Target, a cupin type-2 domain-containing protein (possibly one domain of it): MVKKASGDGYIQAMDGIGRKTLVYGMNTMMTEFRLKKGKTLPAHKHPQEQTGYLVSGHIILTIDGEPYDMKPGDSWSIPGNVEHGAAILEDSVAVEVFSPAREDYKPQA

Starting binder, a 90-residue miniprotein: NNEEDERDVEKLLDAALDFLKNYGVEDAEKVLKKLKKVLKRFYKGGVSQKDAEDEFRQILRDAGLSEQQVRNIMQILKVALNILDRMRRQ

This is the structural model for those sequences.
Amino acid sequence: MVKKASGDGYIQAMDGIGRKTLVYGMNTMMTEFRLKKGKTLPAHKHPQEQTGYLVSGHIILTIDGEPYDMKPGDSWSIPGNVEHGAAILEDSVAVEVFSPAREDYKPQA
Amino acid sequence: NNEEDERDVEKLLDAALDFLKNYGVEDAEKVLKKLKKVLKRFYKGGVSQKDAEDEFRQILRDAGLSEQQVRNIMQILKVALNILDRMRRQ
């Protein structure tokens, strides 16, 4: 599966938080998040492990209650079922990979 | 290095000010000045990290923020404390 860059396919997961499923297979799924300055992603968890990379912007990523200052080029790994959230300090773009793939993020046929 | 860390703390404080303004705090710059004084005392060893965090929460509550809004800004301030702690332990 190959997907070219486009402005299409973003879902508003919540106010100021856009999500787009990029590519996926059986074991991994890559998503892009577009994050508006001044918003927060409330603490949450899911069974999938995720790794991420900040493409642009500035966020505070809190993992298991510990906040980390994330700048462009920084990366993270969050084990499955570990609580995490974010504060968005500037308009940001992040790429995240989930393992296994999140079935709820797959586009409907 | 300390120059990069100082710039990082300044950016975090600018972001905290933006959050205060977005939450409708009447005099956000005055509130930020109170937060900065606590950071300065922490850096000089005049208050523990736990006590600095408690002072931050009280300052933010006194400014009229909800508990969720306090938690949101505390994420930023705890990172600022961690950077300052690293800088002073050299």

The site spans target strands carrying G38 to T40, I60, T62, P67 to D69, A87 and I88, along with loop residues including K37, H58, K71 and L89. The binder meets it with helices 1 and 4. Every structure and outcome here is computed, not measured.

## Variant 1: K78A and V79R

With K78A and V79R, both in the binder's helix 4, the modelled interface deteriorates sharply. K78 originally rests against target P67, and V79 against target I60, P67 and D69. After the swaps, the complex can't be placed reliably. Alanine may give up useful contact, or arginine may be too long and polar for the valine's spot, but the pair doesn't separate these explanations.

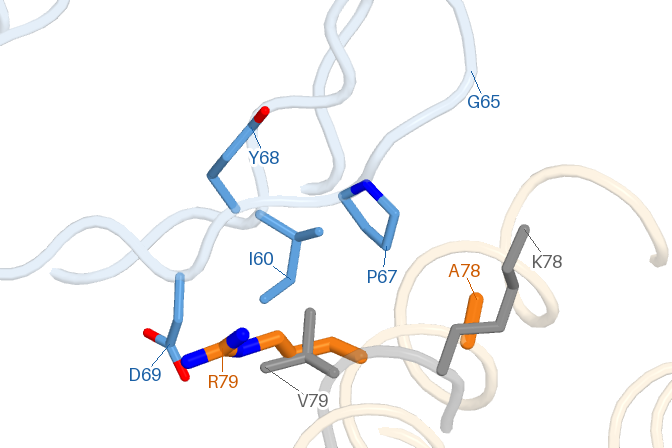
V79R and K78A near target I60, P67 and D69, with old side chains gray, new ones orange and target residues blue. The close-ups each come from a single predicted structure, whose polar contacts are dashed; the text counts only contacts that most of the models share.

## Variant 2: A15G and L20M

Combining A15G and L20M in helix 1 comes out ahead in the prediction. A15 sits against target L89, which the glycine only grazes. Neither leucine nor methionine at binder position 20 keeps a steady hold on the target. Losing a methyl group might let the helix settle differently, but the contacts don't explain the gain, and neither swap can claim it alone. Both carry forward.

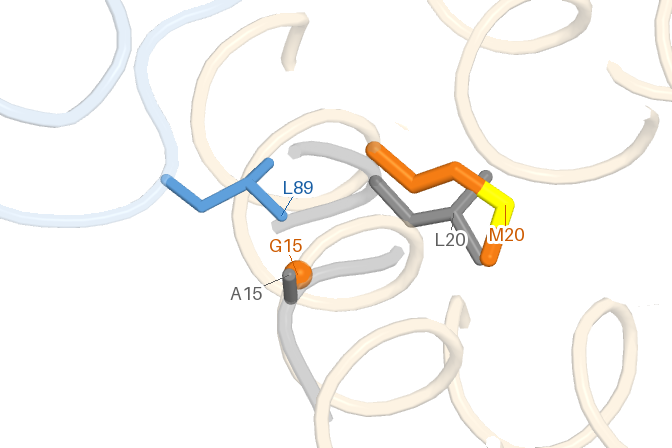
A15G and L20M, shown with target L89.

## Variant 3: L12F and Q75P

L12F in helix 1 plus Q75P in helix 4 is level with the best design so far by the score. L12 only brushes target H58, I60, D69 and L89, while phenylalanine presses against them. Proline gives up Q75's hydrogen bond to target T62.

Elsewhere, binder I76 gains target A87, but binder F19 loses target T40 and L89, and binder V79 loses target D69. Gains and losses may cancel, and the pair is not kept.

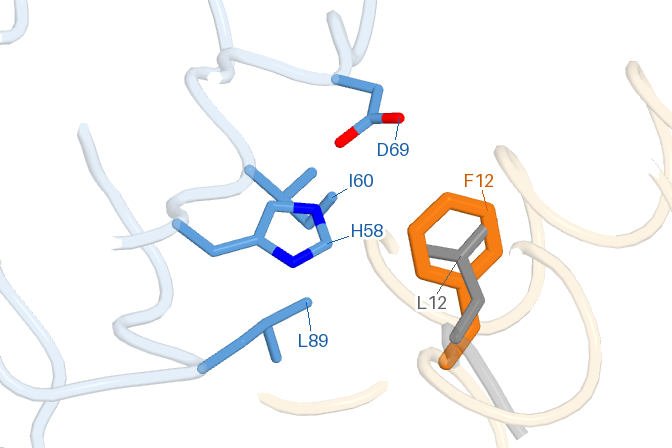
L12F among target H58, I60, D69 and L89.

## Variant 4: L12F

On its own, L12F underperforms badly in silico. The ring again lies against target H58, I60, D69 and L89, and again binder F19 loses target L89 and binder V79 loses target D69. The extra bulk seems to make its contacts at the expense of its neighbors. Comparison with variant 3 suggests that Q75P was offsetting this cost.

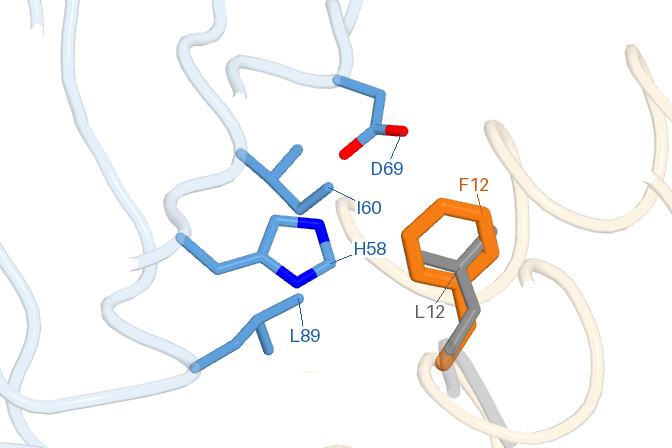
L12F as a single swap, with target H58, I60, D69 and L89.

## Variant 5: L12F and F19W

Pairing L12F with F19W, also in helix 1, is strongly disfavored by the calculation. In the best design so far, F19 spreads over target G38, K39, T40, A87, I88 and L89. Tryptophan lets go of K39 and I88, and the salt bridge from binder D18 to target K37 disappears.

Helix 4 picks up some contact with target I60 and A87 but loses V79's contact with target D69. Since L12F alone already does poorly, tryptophan's own effect is unclear, beyond failing to rescue it.

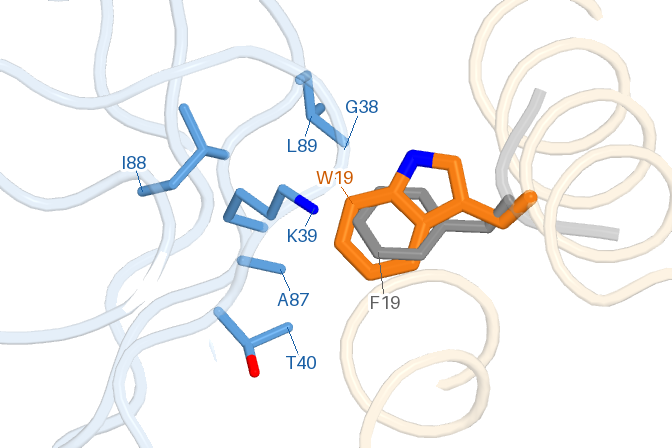
F19W beside target G38 to T40 and A87 to L89.

## Variant 6: E4I

The swap E4I, near the start of helix 1, comes out behind in the prediction. E4 just reaches target K71, whereas isoleucine makes no lasting target contact. A glutamate near a lysine can offer some electrostatic attraction even without a firm salt bridge, and that may be what is lost.

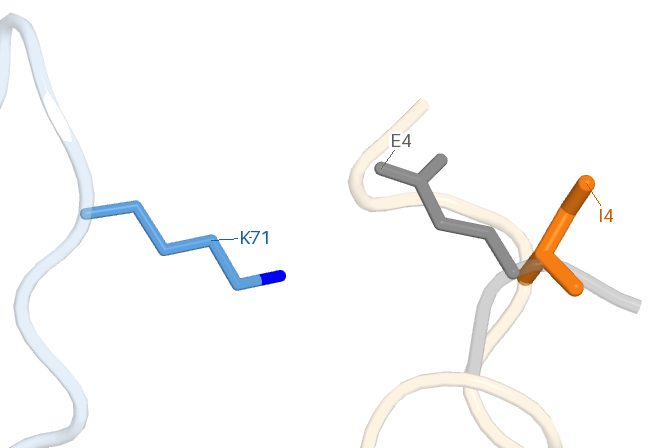
E4I and target K71.

## Variant 7: D85E

D85E, toward the end of helix 4, leaves the modelled interface essentially unchanged. Neither residue holds a steady contact with the target. The swap keeps the negative charge and adds a methylene group, apparently of little consequence here. D85 stays.

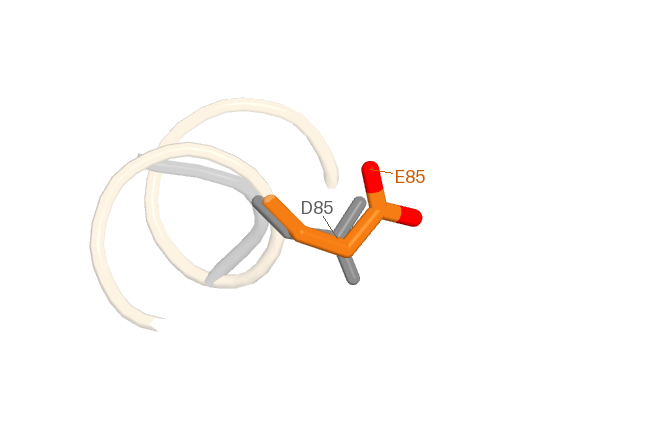
D85E, with no target residue close enough to draw.

## Variant 8: E10A

The calculation is about indifferent to E10A in helix 1. Glutamate and alanine both lack consistent target contacts at this position. Removing this charge seems harmless, in contrast to the swap at binder E4, perhaps because E10 has no partner across the interface. It is not adopted.

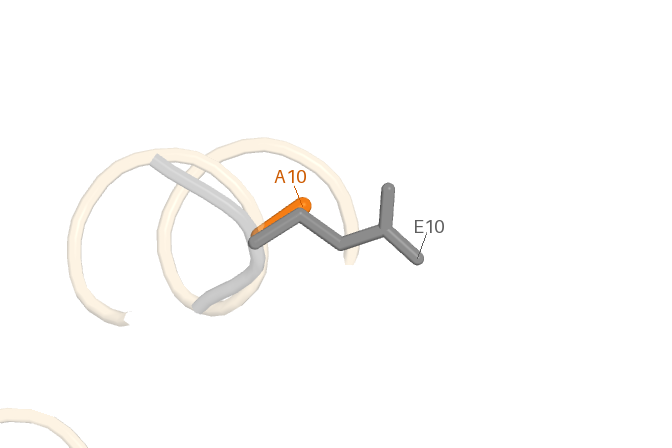
E10A, too far from the target for any of its residues to be drawn.

## Variant 9: N22H and Q75H

A variant carrying N22H in helix 1 and Q75H in helix 4 is far inferior by the score. N22 skims target G38, and its replacement skims G38 and K39. At binder position 75, histidine leans on target T62 and P67 in place of glutamine's hydrogen bond to T62. A rigid ring may fit poorly there, though either histidine could be responsible.

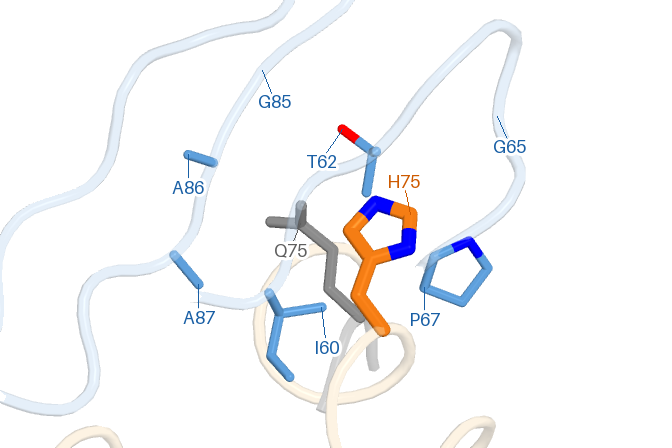
Q75H with surrounding target residues, including I60, T62, P67 and A87.

## Variant 10: F19L

F19L falls well behind in the prediction. Of the broad patch that phenylalanine covers, target G38 to T40 and A87 to L89, leucine keeps only T40. Binder Q75 also loses its hydrogen bond to target T62.

Binder L12 now meets target I60, and binder D14 forms a salt bridge with target K37 while coming close to the like-charged target E90. Leucine is hydrophobic too, so the likely shortfall is size and shape: it can't span the two strands as a flat ring does.

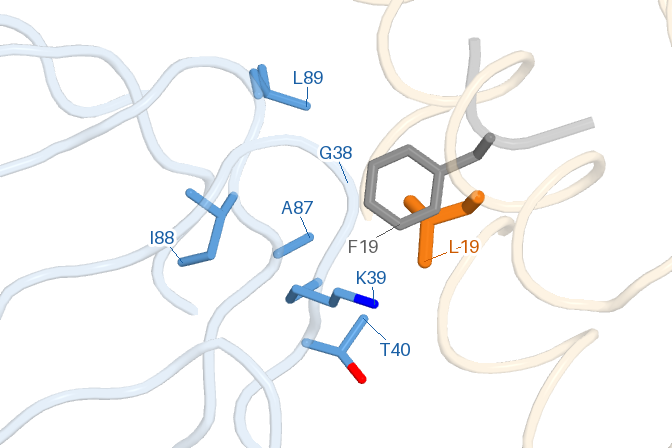
F19L facing target G38 to T40 and A87 to L89.

## Variant 11: E4D and N72R

E4D in helix 1 together with N72R in helix 4 underperforms by a wide margin in silico. The shorter aspartate loses E4's glancing contact with target K71. Arginine lies against target T40 just as N72 does, and binder Q75 gains contact with target P67. These modest changes don't account for so large a drop, and the blame can't be assigned to one swap.

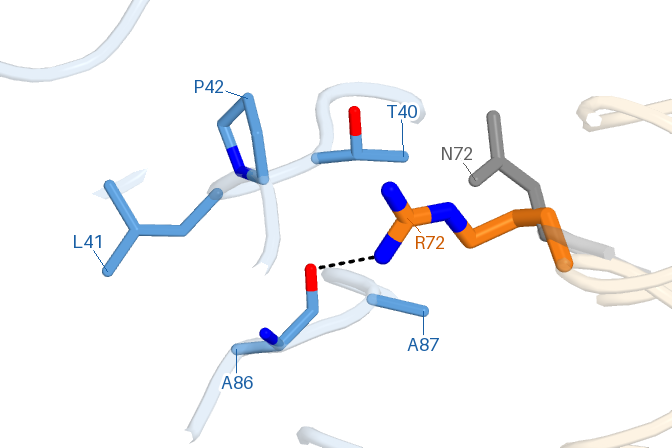
N72R near target T40, L41, P42, A86 and A87.

## Variant 12: I76R and N82K

The modelled interface deteriorates severely with I76R and N82K, both in helix 4. Beforehand, I76 nestles against target L89 and N82 hydrogen-bonds to target E66. Afterward there is no trustworthy arrangement of the complex to inspect. Lysine could in principle pair with E66, while arginine brings a charge to a hydrophobic contact. That makes I76R the likelier culprit, though it is never tested alone.

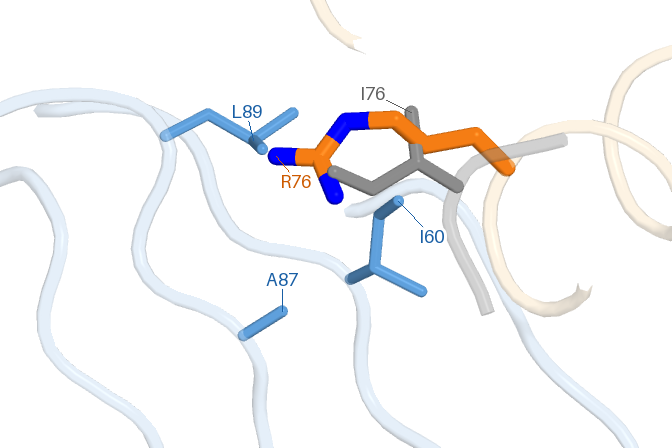
I76R beside target I60, A87 and L89.

## Variant 13: L12E

The calculation heavily disfavors L12E. Leucine's light contacts with target H58, I60, D69 and L89 give way to a carboxylate close to the negatively charged D69. Repulsion and the loss of a nonpolar side chain probably both hurt. Taken with L12F, this suggests that binder position 12 suits a medium-sized hydrophobic residue.

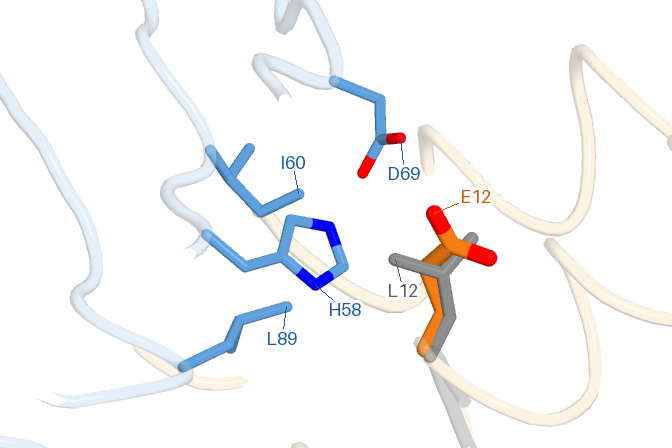
L12E near target H58, I60, D69 and L89.

## Variant 14: Y23R

Y23R, in helix 1, is much inferior by the score. Tyrosine makes only faint contact with target T40, yet with arginine the binder has no convincing placement. So slight a contact doesn't explain the result. The ring may support the binder's own fold, or a positive charge may be unwelcome near target K39.

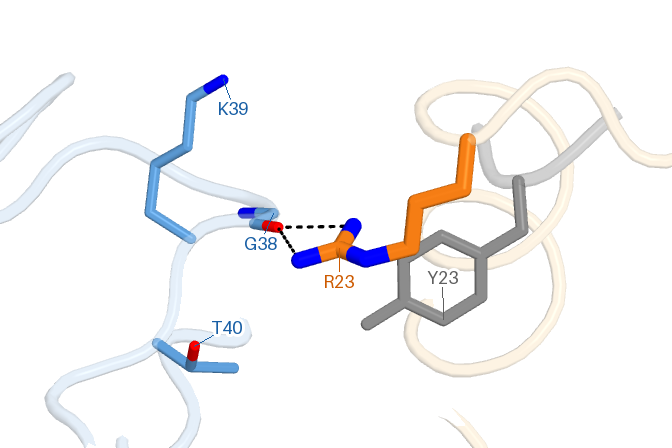
Y23R alongside target G38, K39 and T40.

## Variant 15: Q75P

Taken alone, Q75P outperforms the best design so far in silico. The hydrogen bond to target T62 goes, and proline only lightly meets target I60, T62 and P67. The new packing appears elsewhere: binder L12 against target I60, and binder I76 against target A87.

Proline usually disturbs a helix, but here its compact ring, or a small bend, may let neighboring hydrophobic side chains seat better. The result agrees with variants 3 and 4, and Q75P joins A15G and L20M.

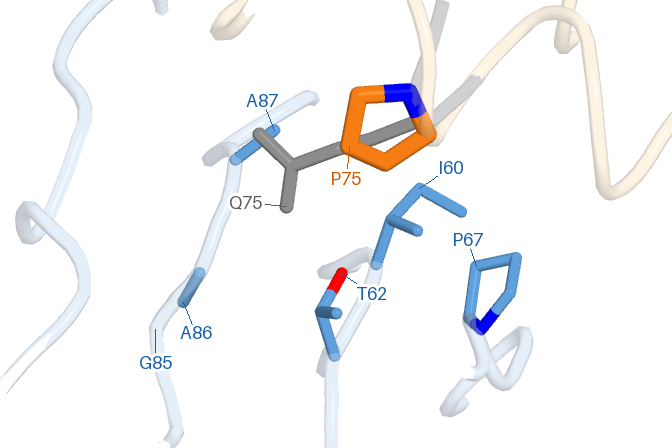
Q75P with nearby target residues, including I60, T62, P67 and A87.

## Variant 16: K30G

K30G, in helix 2, comes out about even with the updated design in the prediction. Neither lysine nor glycine engages the target in a sustained way. Glycine tends to loosen helices, but no clear cost shows up at this spot away from the interface. K30 is retained.

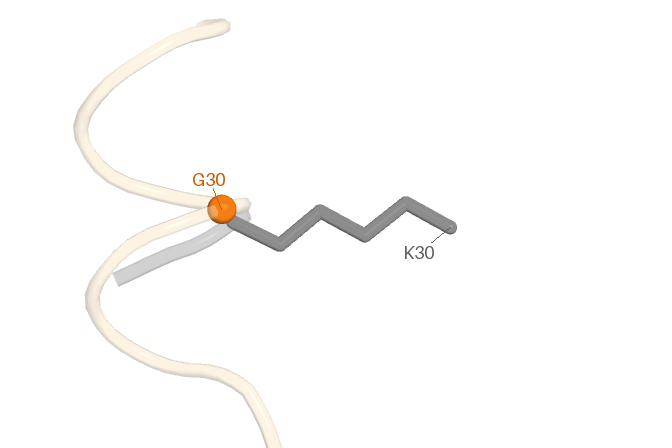
K30G, with no target residue near enough to show.

## Variant 17: N22Q

With N22Q, the modelled interface neither improves nor deteriorates appreciably. Where asparagine only skims target G38, the longer glutamine lies against it and hydrogen-bonds to its backbone. Such a bond may do little more than replace one with water, which would explain the flat outcome. The swap is left out.

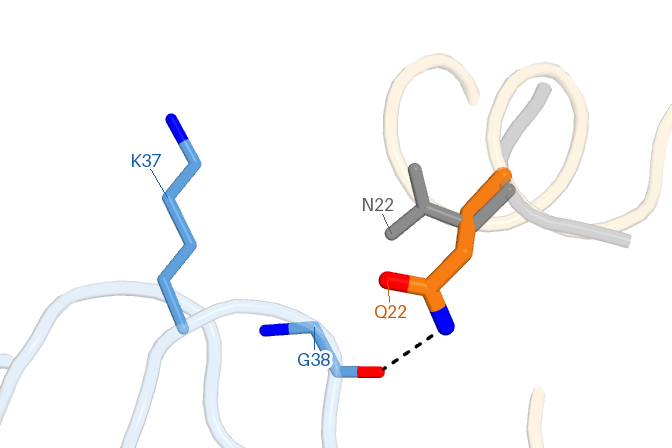
N22Q next to target K37 and G38.

## Variant 18: D18T and N82R

D18T in helix 1 and N82R in helix 4 together perform much like the best design so far in silico. Threonine still touches target K37 but can't form D18's salt bridge. N82, which by now only brushes target P67, becomes an arginine that forms a salt bridge with target E66 and a hydrogen bond to the P67 backbone.

Binder N22 also gains a hydrogen bond to the backbone of target G38, while binder F19 loses target T40. One salt bridge may simply be traded for another. Neither swap is kept.

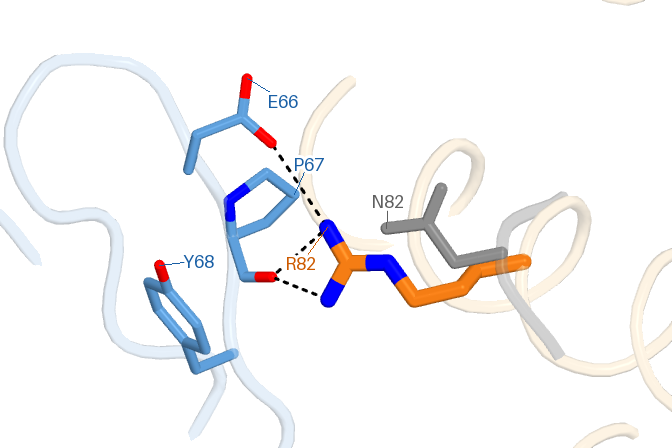
N82R with target E66, P67 and Y68.

## Variant 19: P75L

P75L is disfavored by the calculation. Leucine rests on target T62 more firmly than proline does, but binder L12 loses target I60, and binder F19 and I76 both lose target A87. This undoes the packing that arrived with proline, supporting the idea that position 75 matters through how it lets other side chains sit. P75 remains.

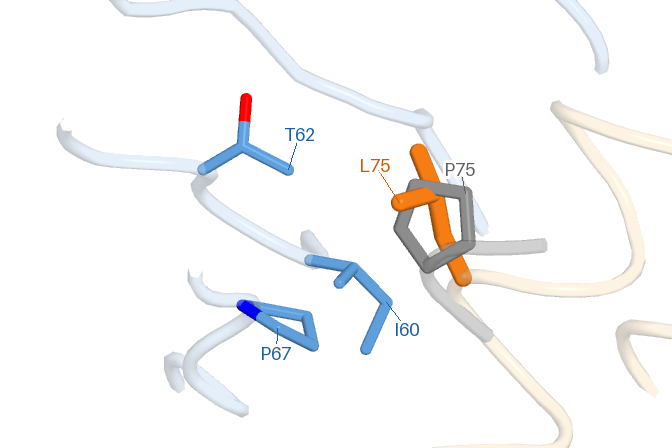
P75L near target I60, T62 and P67.

## The final design

The best design overall is variant 15, which carries A15G, L20M and Q75P. It is far superior to the starting binder by the score, and its predicted interface is a confident one.

Final sequence: NNEEDERDVEKLLDGALDFMKNYGVEDAEKVLKKLKKVLKRFYKGGVSQKDAEDEFRQILRDAGLSEQQVRNIMPILKVALNILDRMRRQ

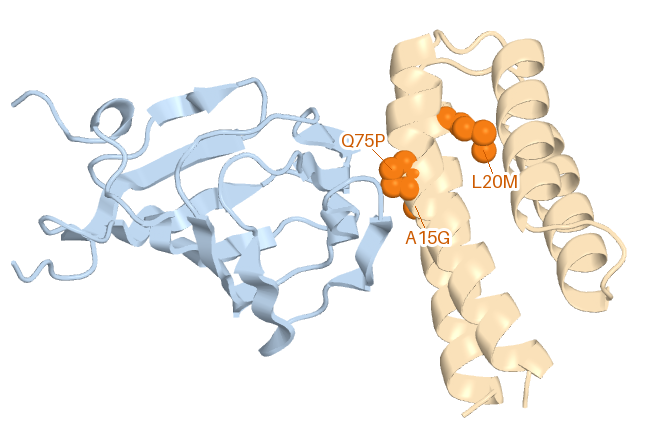
The final complex, with the target pale blue, the binder pale orange and the side chains that differ from the start as orange spheres.

## What this target wants

The predictions favor a closely fitted hydrophobic center. Binder F19 lays an aromatic ring across target G38 to T40 and A87, and L12 brings a medium-sized nonpolar side chain to target I60. Binder I76 covers target A87 and L89, and V79 covers target I60, P67 and D69, though the case for these two rests on paired swaps. Proline is the preferred residue among those tried at binder position 75, and G15 and M20 are favored as a pair.

Around that center, binder N72 and K78 rest on target T40 and P67, and binder D8 and D18 form salt bridges with target K71 and K37. The calculation also prefers keeping binder E4 and Y23, despite their faint contacts. Added polar contacts from binder positions 22 and 82 bring no clear gain in the variants tried.

The predictions argue against phenylalanine or glutamate at binder position 12, leucine at 19 or 75, arginine at 23 and, less certainly, arginine at 76 or 79. They favor side chains that leave their neighbors well seated, even when a bulkier choice would make more contact itself.